# Side-chain swaps in a nanobody against a PqqD family protein

The target is a PqqD family protein from Gammaproteobacteria incertae sedis, and its sequence here may cover only one domain.

Target sequence: MKMDLDKTKYFFRIVPFNAEGEQISVIDVLENFSANELDAWLGTVVALADGQHTVQELFDHLGGHYEAGPPESFETTLGSVFDRLLEAEVIRLGDEQVELPEYLAVPFNLQERETAIESMVSDGYITQEHLTKH

Starting nanobody: QVQLQESGGGLVQAGGSLRLSCAASGTIHSILYAGWYRQAPGKERELVASIYRKRSTKYADSVKGRFTISRDNAKNTVYLQMNSLKPEDTAVYYCAVLARESRFGYALFTYWGQGTQVTVSS

In silico complex, binder last:
Amino acid sequence: MKMDLDKTKYFFRIVPFNAEGEQISVIDVLENFSANELDAWLGTVVALADGQHTVQELFDHLGGHYEAGPPESFETTLGSVFDRLLEAEVIRLGDEQVELPEYLAVPFNLQERETAIESMVSDGYITQEHLTKH
Amino acid sequence: QVQLQESGGGLVQAGGSLRLSCAASGTIHSILYAGWYRQAPGKERELVASIYRKRSTKYADSVKGRFTISRDNAKNTVYLQMNSLKPEDTAVYYCAVLARESRFGYALFTYWGQGTQVTVSS
Repeated sequence: MKMDLDKTKYFFRIVPFNAEGEQISVIDVLENFSANELDAWLGTVVALADGQHTVQELFDHLGGHYEAGPPESFETTLGSVFDRLLEAEVIRLGDEQVELPEYLAVPFNLQERETAIESMVSDGYITQEHLTKH
Repeated sequence: QVQLQESGGGLVQAGGSLRLSCAASGTIHSILYAGWYRQAPGKERELVASIYRKRSTKYADSVKGRFTISRDNAKNTVYLQMNSLKPEDTAVYYCAVLARESRFGYALFTYWGQGTQVTVSS
């Protein structure tokens, strides 16, 4: 089912991510911090989901990469990418800019894991119960 | 193209000080995060110090109180002030930067320097 995407909203990650070159992965904190590799379209949106830009700004930015203008399928393709990320709860939309905590803002593979996990627990992002059950 | 250049390494006596610099050139728009990492022969690379945004700093336990990370936004440069150096600080030091490149607007890319040798003699 296709959702109506409000492009005036800001979009932001709600899961940690890895960035190794151009390869973007999302981190499943409930599955022992396993990394799940994303295809290029999904990865691009996740990498750009810093809470500082609207969905429309993203569409304009990516569409601007096409010298002769974006192909006809551009809107549908990118809209579908957003639908999938929203449904999977990888990103969220909001009315205002969002300043992400470091563990969501910086690639997880650049951070010290135990320190990042401590911050997640302290912020209530995950509970100690979630950690001990895995 | 974005290039990172580390400098300031070298040979120093124990108890001495060095200041490492990591200068980002090219089309860098903004730096969100920077880290200094080090790797001694036969060991894994470890995070030494990081700075998130302007002031949120973190340090490895082995360097707390001796090393200070800082940044100069106008110069797109990150520094590591290393005081009270010990022989165990001997390593190749790398900087890594998570930054936006202006040609790509939003995209945050991770850039790594080539490394600078720090040798601390007893």

The site includes a patch around target Leu48, His53, Leu58 and His61, a nonpolar stretch at Ala105, Val106, Pro107 and Leu110, and the acidic Asp50, Glu99 and Glu102. Numbering runs sequentially along each chain, without an antibody scheme. Every structure and binding effect described here is a computed prediction, not a measurement.

## 1. Y33F and Y106I

Binder Tyr33 in CDR1 rests against target Val106 and Leu110 and hydrogen-bonds to the latter's backbone. Binder Tyr106 in CDR3 lies across target Leu48, His53, Glu57, Leu58 and His61. The candidate scores above the start and becomes the best design so far. Phe33 gives up the hydrogen bond, and Ile106 gives up only Glu57. Both surfaces may suit purely nonpolar partners, though neither swap can be credited separately.

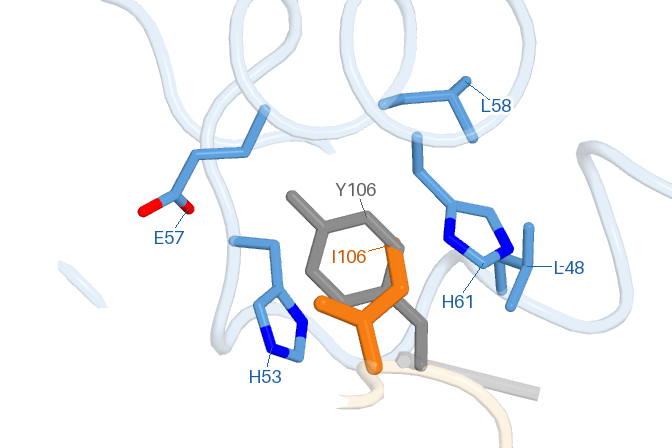
Y106I near target Leu48, His53, Glu57, Leu58 and His61, with the old side chain gray, the new one orange and target residues blue. Each close-up shows one of several predicted models, with close polar atoms joined by dashes; only those that persist from model to model count as bonds in the text.

## 2. Y52F, S56Y and L98Q

In CDR2, binder Tyr52 hydrogen-bonds to the target's Leu100 backbone and contacts Glu102, Ala105 and Val106, while binder Ser56 grazes Glu102. Binder Leu98 in CDR3 sits against target Val106 and Pro107. The predicted effect is strongly negative, and the swaps are dropped. No reliable binding geometry emerges. Added bulk at 56 or polarity at 98 could be responsible, but the swaps cannot be separated.

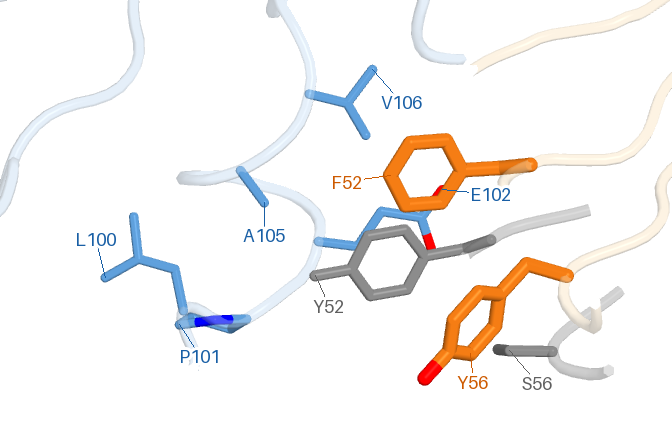
Y52F and S56Y with target Leu100, Pro101, Glu102, Ala105 and Val106.

## 3. S102P, F104L and I106M

In CDR3, binder Ser102 and Phe104 make no lasting target contact, while Ile106 meets target Leu48, His53, Leu58 and His61. This candidate is superior by the score, and all three swaps carry forward. Met106 keeps the same partners, Leu104 brushes His61, and Pro102 stays clear. Flexible methionine may fit better, or proline may steady the loop.

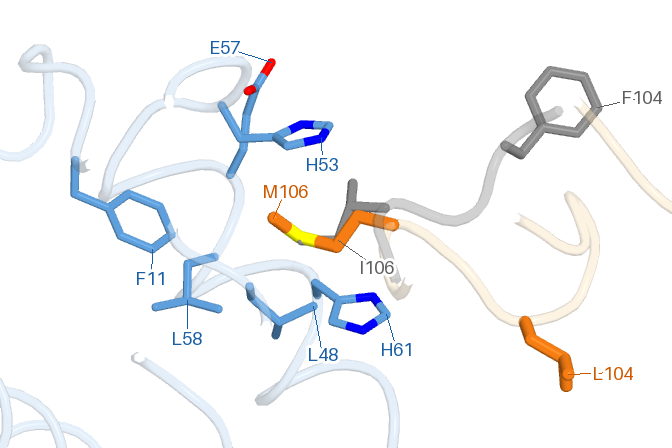
I106M and F104L near target Leu48, His53, Leu58 and His61.

## 4. L32R

Binder Leu32 in CDR1 only skims target Ala105. The candidate scores far below the best design so far and is discarded. Arg32 finds no stable partner, and binder Trp112 loses its contact with target Leu110. Leucine may help support the surrounding loops in a way that a long, charged side chain cannot.

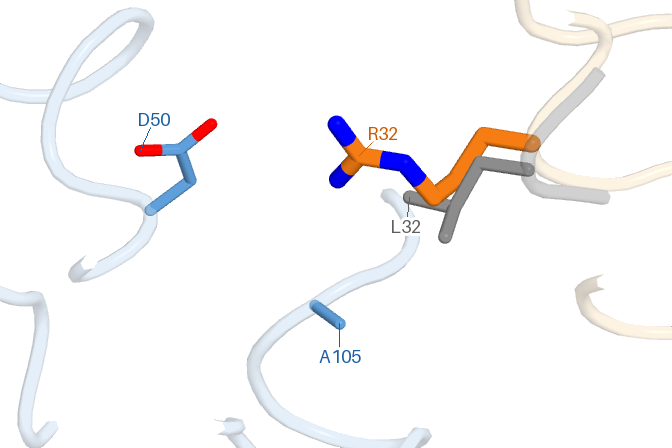
L32R with target Asp50 and Ala105.

## 5. Y52D

Binder Tyr52 covers target Glu102, Ala105 and Val106 and bonds to the Leu100 backbone. With aspartate there, the design is far inferior by the score, so tyrosine stays. The complex cannot be modelled with confidence. Losing the ring while putting a negative charge near Glu102 is a plausible cause.

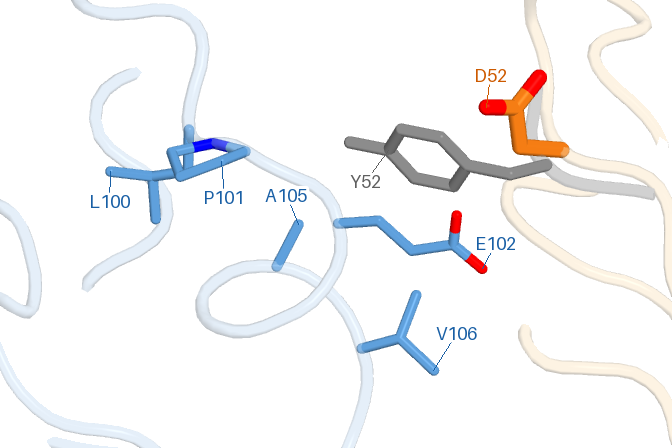
Y52D laid onto the earlier design's pose, near target Leu100, Glu102, Ala105 and Val106.

## 6. F33Y, L98Q and L104V

Binder Phe33 contacts target Val106 and Leu110, binder Leu98 contacts Val106 and Pro107, and binder Leu104 grazes His61. The predicted effect is strongly negative, and nothing is kept. Tyr33 regains the bond to the Leu110 backbone and Val104 still grazes His61, but Gln98 loses target Val106. A polar amide on this nonpolar stretch is a suspect, as in candidate 2, though it is not isolated.

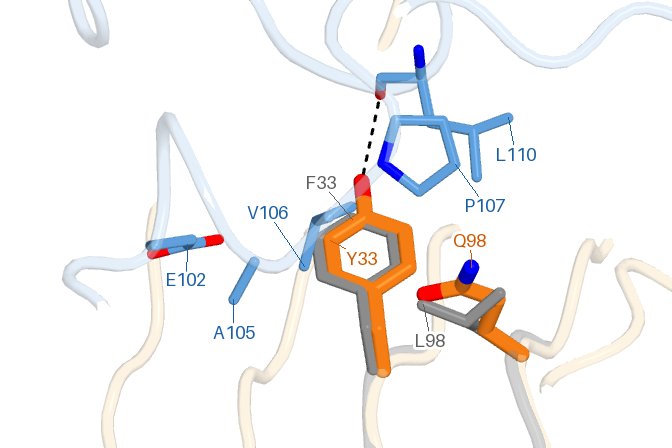
F33Y and L98Q near target Val106, Pro107 and Leu110.

## 7. Y52F

This swap removes only the hydroxyl of binder Tyr52, which bonds to the target's Leu100 backbone. The candidate scores above the best design so far and replaces it. Phe52 still covers target Glu102, Ala105 and Val106, and binder Arg53 now bonds to the Leu100 backbone. The ring appears to be what matters, since a neighbor can take over the hydrogen bond. Candidate 2 therefore probably suffered from its other swaps or their combination.

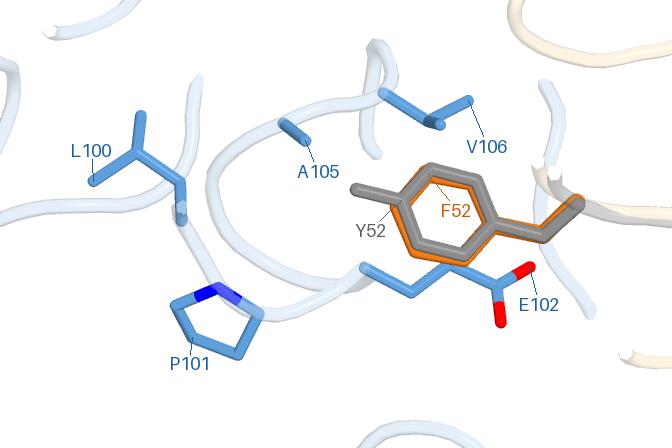
Y52F near target Leu100, Glu102, Ala105 and Val106.

## 8. L32R, R103T and M106I

Binder Leu32 skims target Ala105, Arg103 in CDR3 has no regular partner, and Met106 lies on target Leu48, His53, Leu58 and His61. The candidate scores far below the best design so far and is set aside. Arg32 just reaches target Glu99, Thr103 remains unengaged, and Ile106 misses Leu58. That loss may contribute, but L32R was already costly alone.

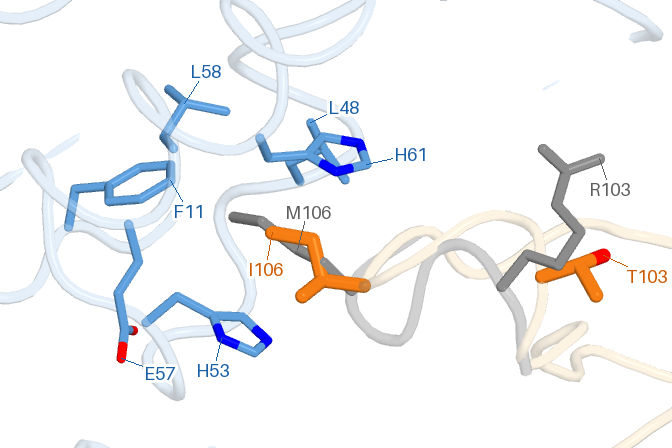
M106I and R103T with target Leu48, His53, Leu58 and His61.

## 9. L32R, K58N and G105S

Binder Lys58 in CDR2 forms a salt bridge with target Glu102 and leans on Thr115. Binder Leu32 grazes target Ala105, and Gly105 in CDR3 holds no contact. The result is far inferior by the score and is not kept. Asn58 only brushes the lysine's partners, and binder Leu47 loses target Gln111. Binder Arg32 pairs with target Glu99, binder Ser105 grazes His61, and binder Ala107 gains Leu48. These gains apparently cannot offset removing the lysine and leucine.

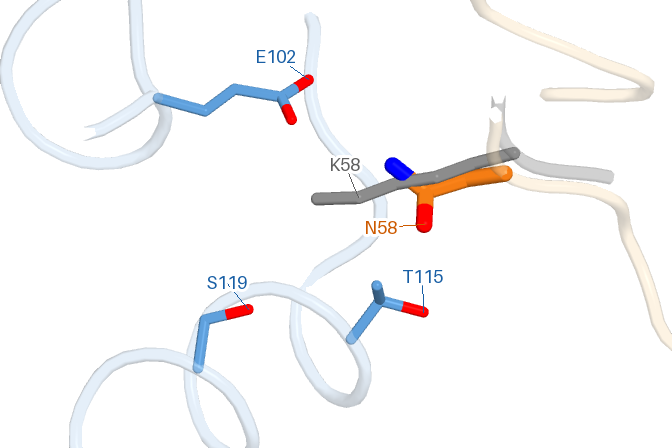
K58N with target Glu102, Thr115 and Ser119.

## 10. R53Y and T110V

Binder Arg53 in CDR2 pairs with target Glu99 and bonds to the Leu100 backbone, while binder Thr110 in CDR3 rests on target Leu110. The predicted effect is strongly negative, so both original residues stay. Val110 preserves its contact, but Tyr53 only grazes Glu99, and binder Leu47 loses target Gln111. Losing arginine's salt bridge and hydrogen bond is the likelier explanation.

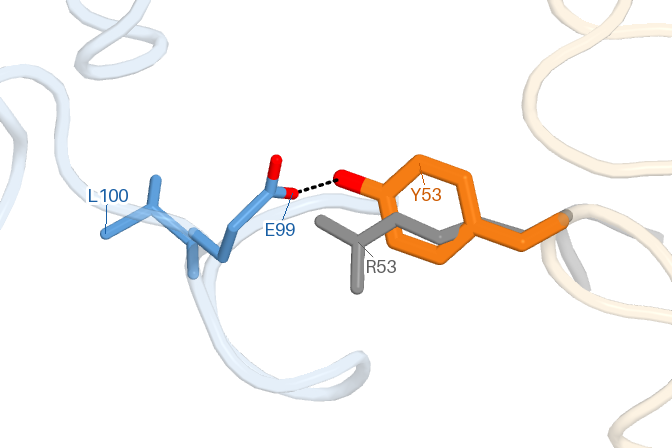
R53Y with target Glu99 and Leu100.

## 11. L32R and R103T

Binder Leu32 lightly meets target Ala105, and binder Arg103 has no persistent contact. The pair scores below the best design so far and is dropped. Neither new residue engages the target, and binder Arg100 loses its salt bridge to target Asp50, suggesting an indirect disturbance of CDR3.

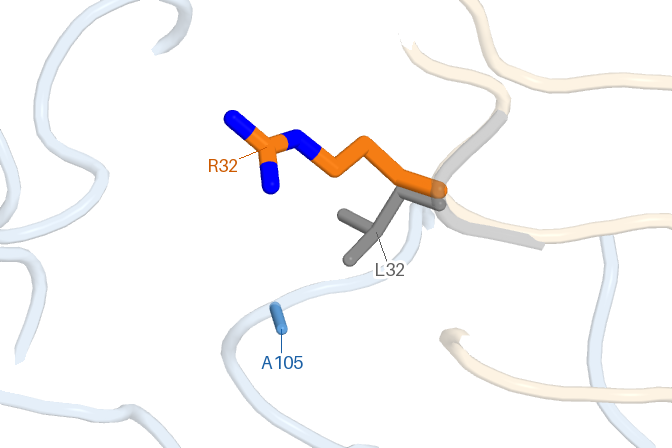
L32R with target Ala105.

## 12. L98V

Binder Leu98 lies against target Val106 and Pro107. With valine, the score is about level, and the best design so far keeps leucine. Val98 retains only Pro107, but binder Leu32 now contacts target Val106, perhaps making up for the shorter side chain.

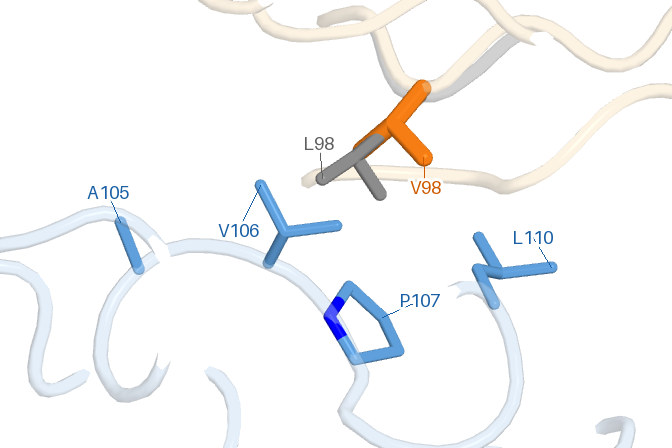
L98V with target Ala105, Val106, Pro107 and Leu110.

## 13. F33L, F52V and L98Y

Binder Phe33, Phe52 and Leu98 all meet target Val106, and between them also cover Glu102, Ala105, Pro107 and Leu110. The candidate is far inferior by the score and is discarded. Its placement on the target is uncertain. Removing two rings and adding one elsewhere probably spoils the fit, even with largely nonpolar replacements.

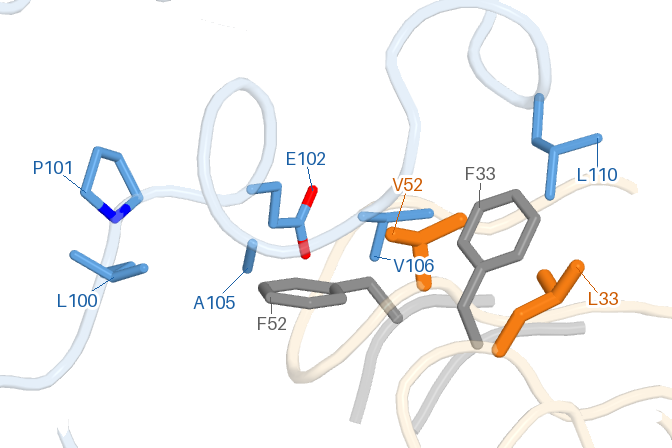
F52V and F33L near target Glu102, Ala105, Val106 and Leu110.

## 14. L32R and F109L

Binder Leu32 brushes target Ala105, while Phe109 in CDR3 has no stable target contact. The predicted effect is negative, and neither swap is kept. Leu109 remains unengaged, and Arg32 forms a salt bridge with target Glu99. The contacts do not explain the decline, though leucine's proposed supporting role at 32 could.

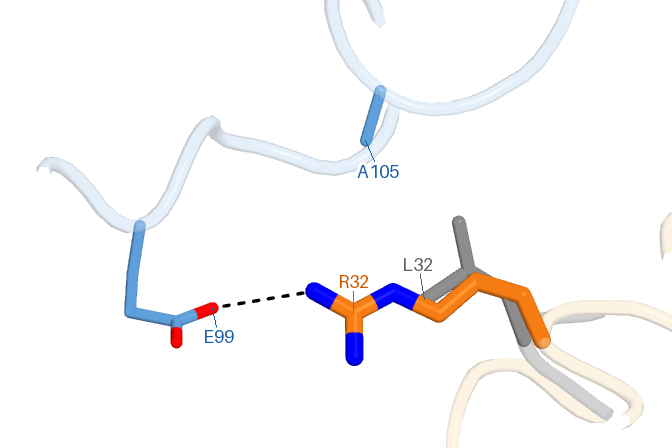
L32R with target Glu99 and Ala105.

## 15. L32R and L108D

Binder Leu32 grazes target Ala105, and Leu108 in CDR3 lacks a lasting partner. The candidate scores below the best design so far, which stands. Arg32 is unengaged, Asp108 comes close to target Asp50, and binder Arg100 loses its bridge to Asp50. Repulsion may contribute, although candidate 11 lost that bridge without an added acid.

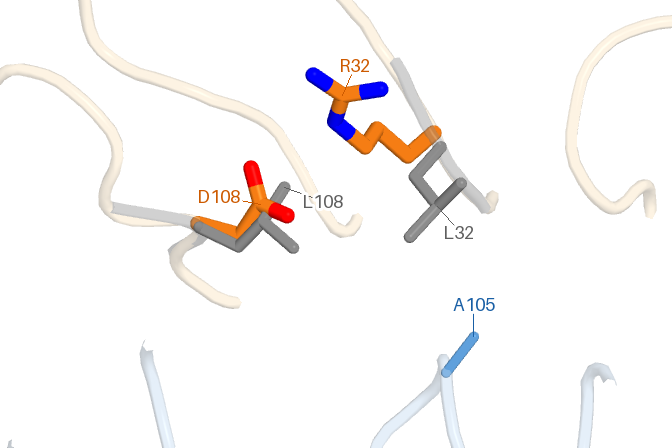
L32R and L108D with target Ala105.

## 16. S56R

Binder Ser56 makes a glancing contact with target Glu102. Arginine here is inferior by the score, so serine remains. Arg56 settles on no target residue despite the nearby acid, which binder Lys58 already serves. Beyond that, the contacts offer little explanation.

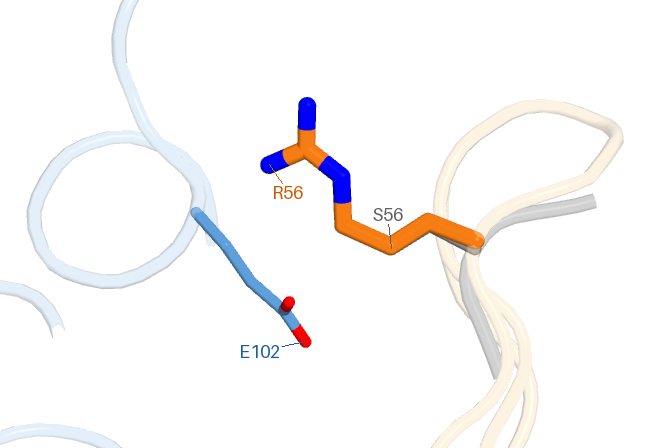
S56R with target Glu102.

## 17. S50N, S56R and M106Q

Binder Ser50 and Ser56 in CDR2 both skim target Glu102, while Met106 covers target Leu48, His53, Leu58 and His61. The predicted effect is strongly negative, and the swaps are dropped. No dependable complex is predicted. S56R is unfavorable alone, and crowding at 50 or a polar amide against the target's leucines may add to the cost.

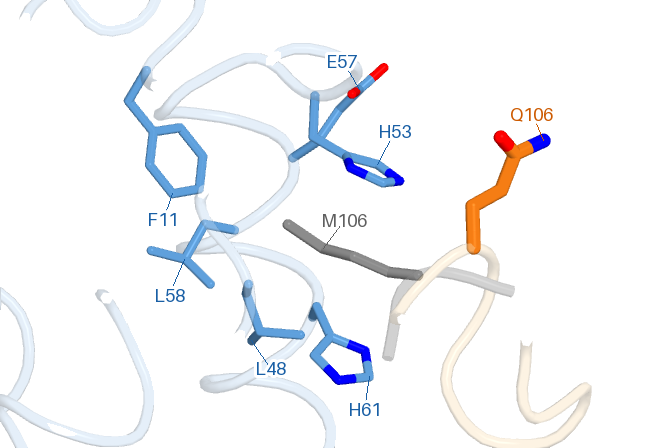
M106Q near target Leu48, His53, Leu58 and His61.

## The resulting design

Candidate 7 is the best overall. It carries Y33F, Y52F, S102P, F104L and Y106M, scores far above the start, and has a confidently predicted interface.

Final sequence: QVQLQESGGGLVQAGGSLRLSCAASGTIHSILFAGWYRQAPGKERELVASIFRKRSTKYADSVKGRFTISRDNAKNTVYLQMNSLKPEDTAVYYCAVLAREPRLGMALFTYWGQGTQVTVSS

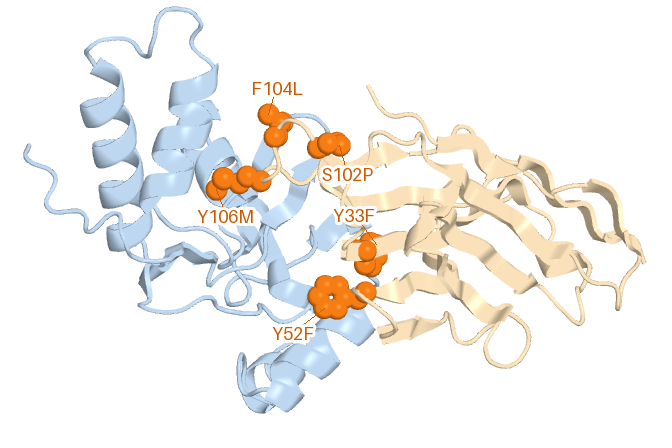
The whole final complex, with the target pale blue, the binder pale orange and side chains that differ from the start as orange spheres.

## What this target wants

The predictions favor nonpolar cover over target Ala105, Val106, Pro107 and Leu110. Binder Phe33, Phe52 and Leu98 provide it, helped by Thr110 and the framework's Tyr37 and Trp112. Phenylalanine at 52 is the only improvement isolated by a single swap, and valine is tolerated at 98. The patch around target Leu48 and Leu58 appears to suit a nonpolar residue at binder position 106, with methionine in the top design.

Around this core, the predictions favor keeping positive residues paired with the target's acids: binder Arg53 with Glu99, Lys58 with Glu102, and Arg100 with Asp50. Binder Leu32 and Ser56 are best left in place despite their light contacts.

They disfavor arginine at binder positions 32 and 56, even when Arg32 gains a salt bridge, and aspartate at 52. Glutamine at 98 or 106, aspartate at 108 and smaller replacements for the two phenylalanines also look best avoided, although that evidence comes only from combined swaps.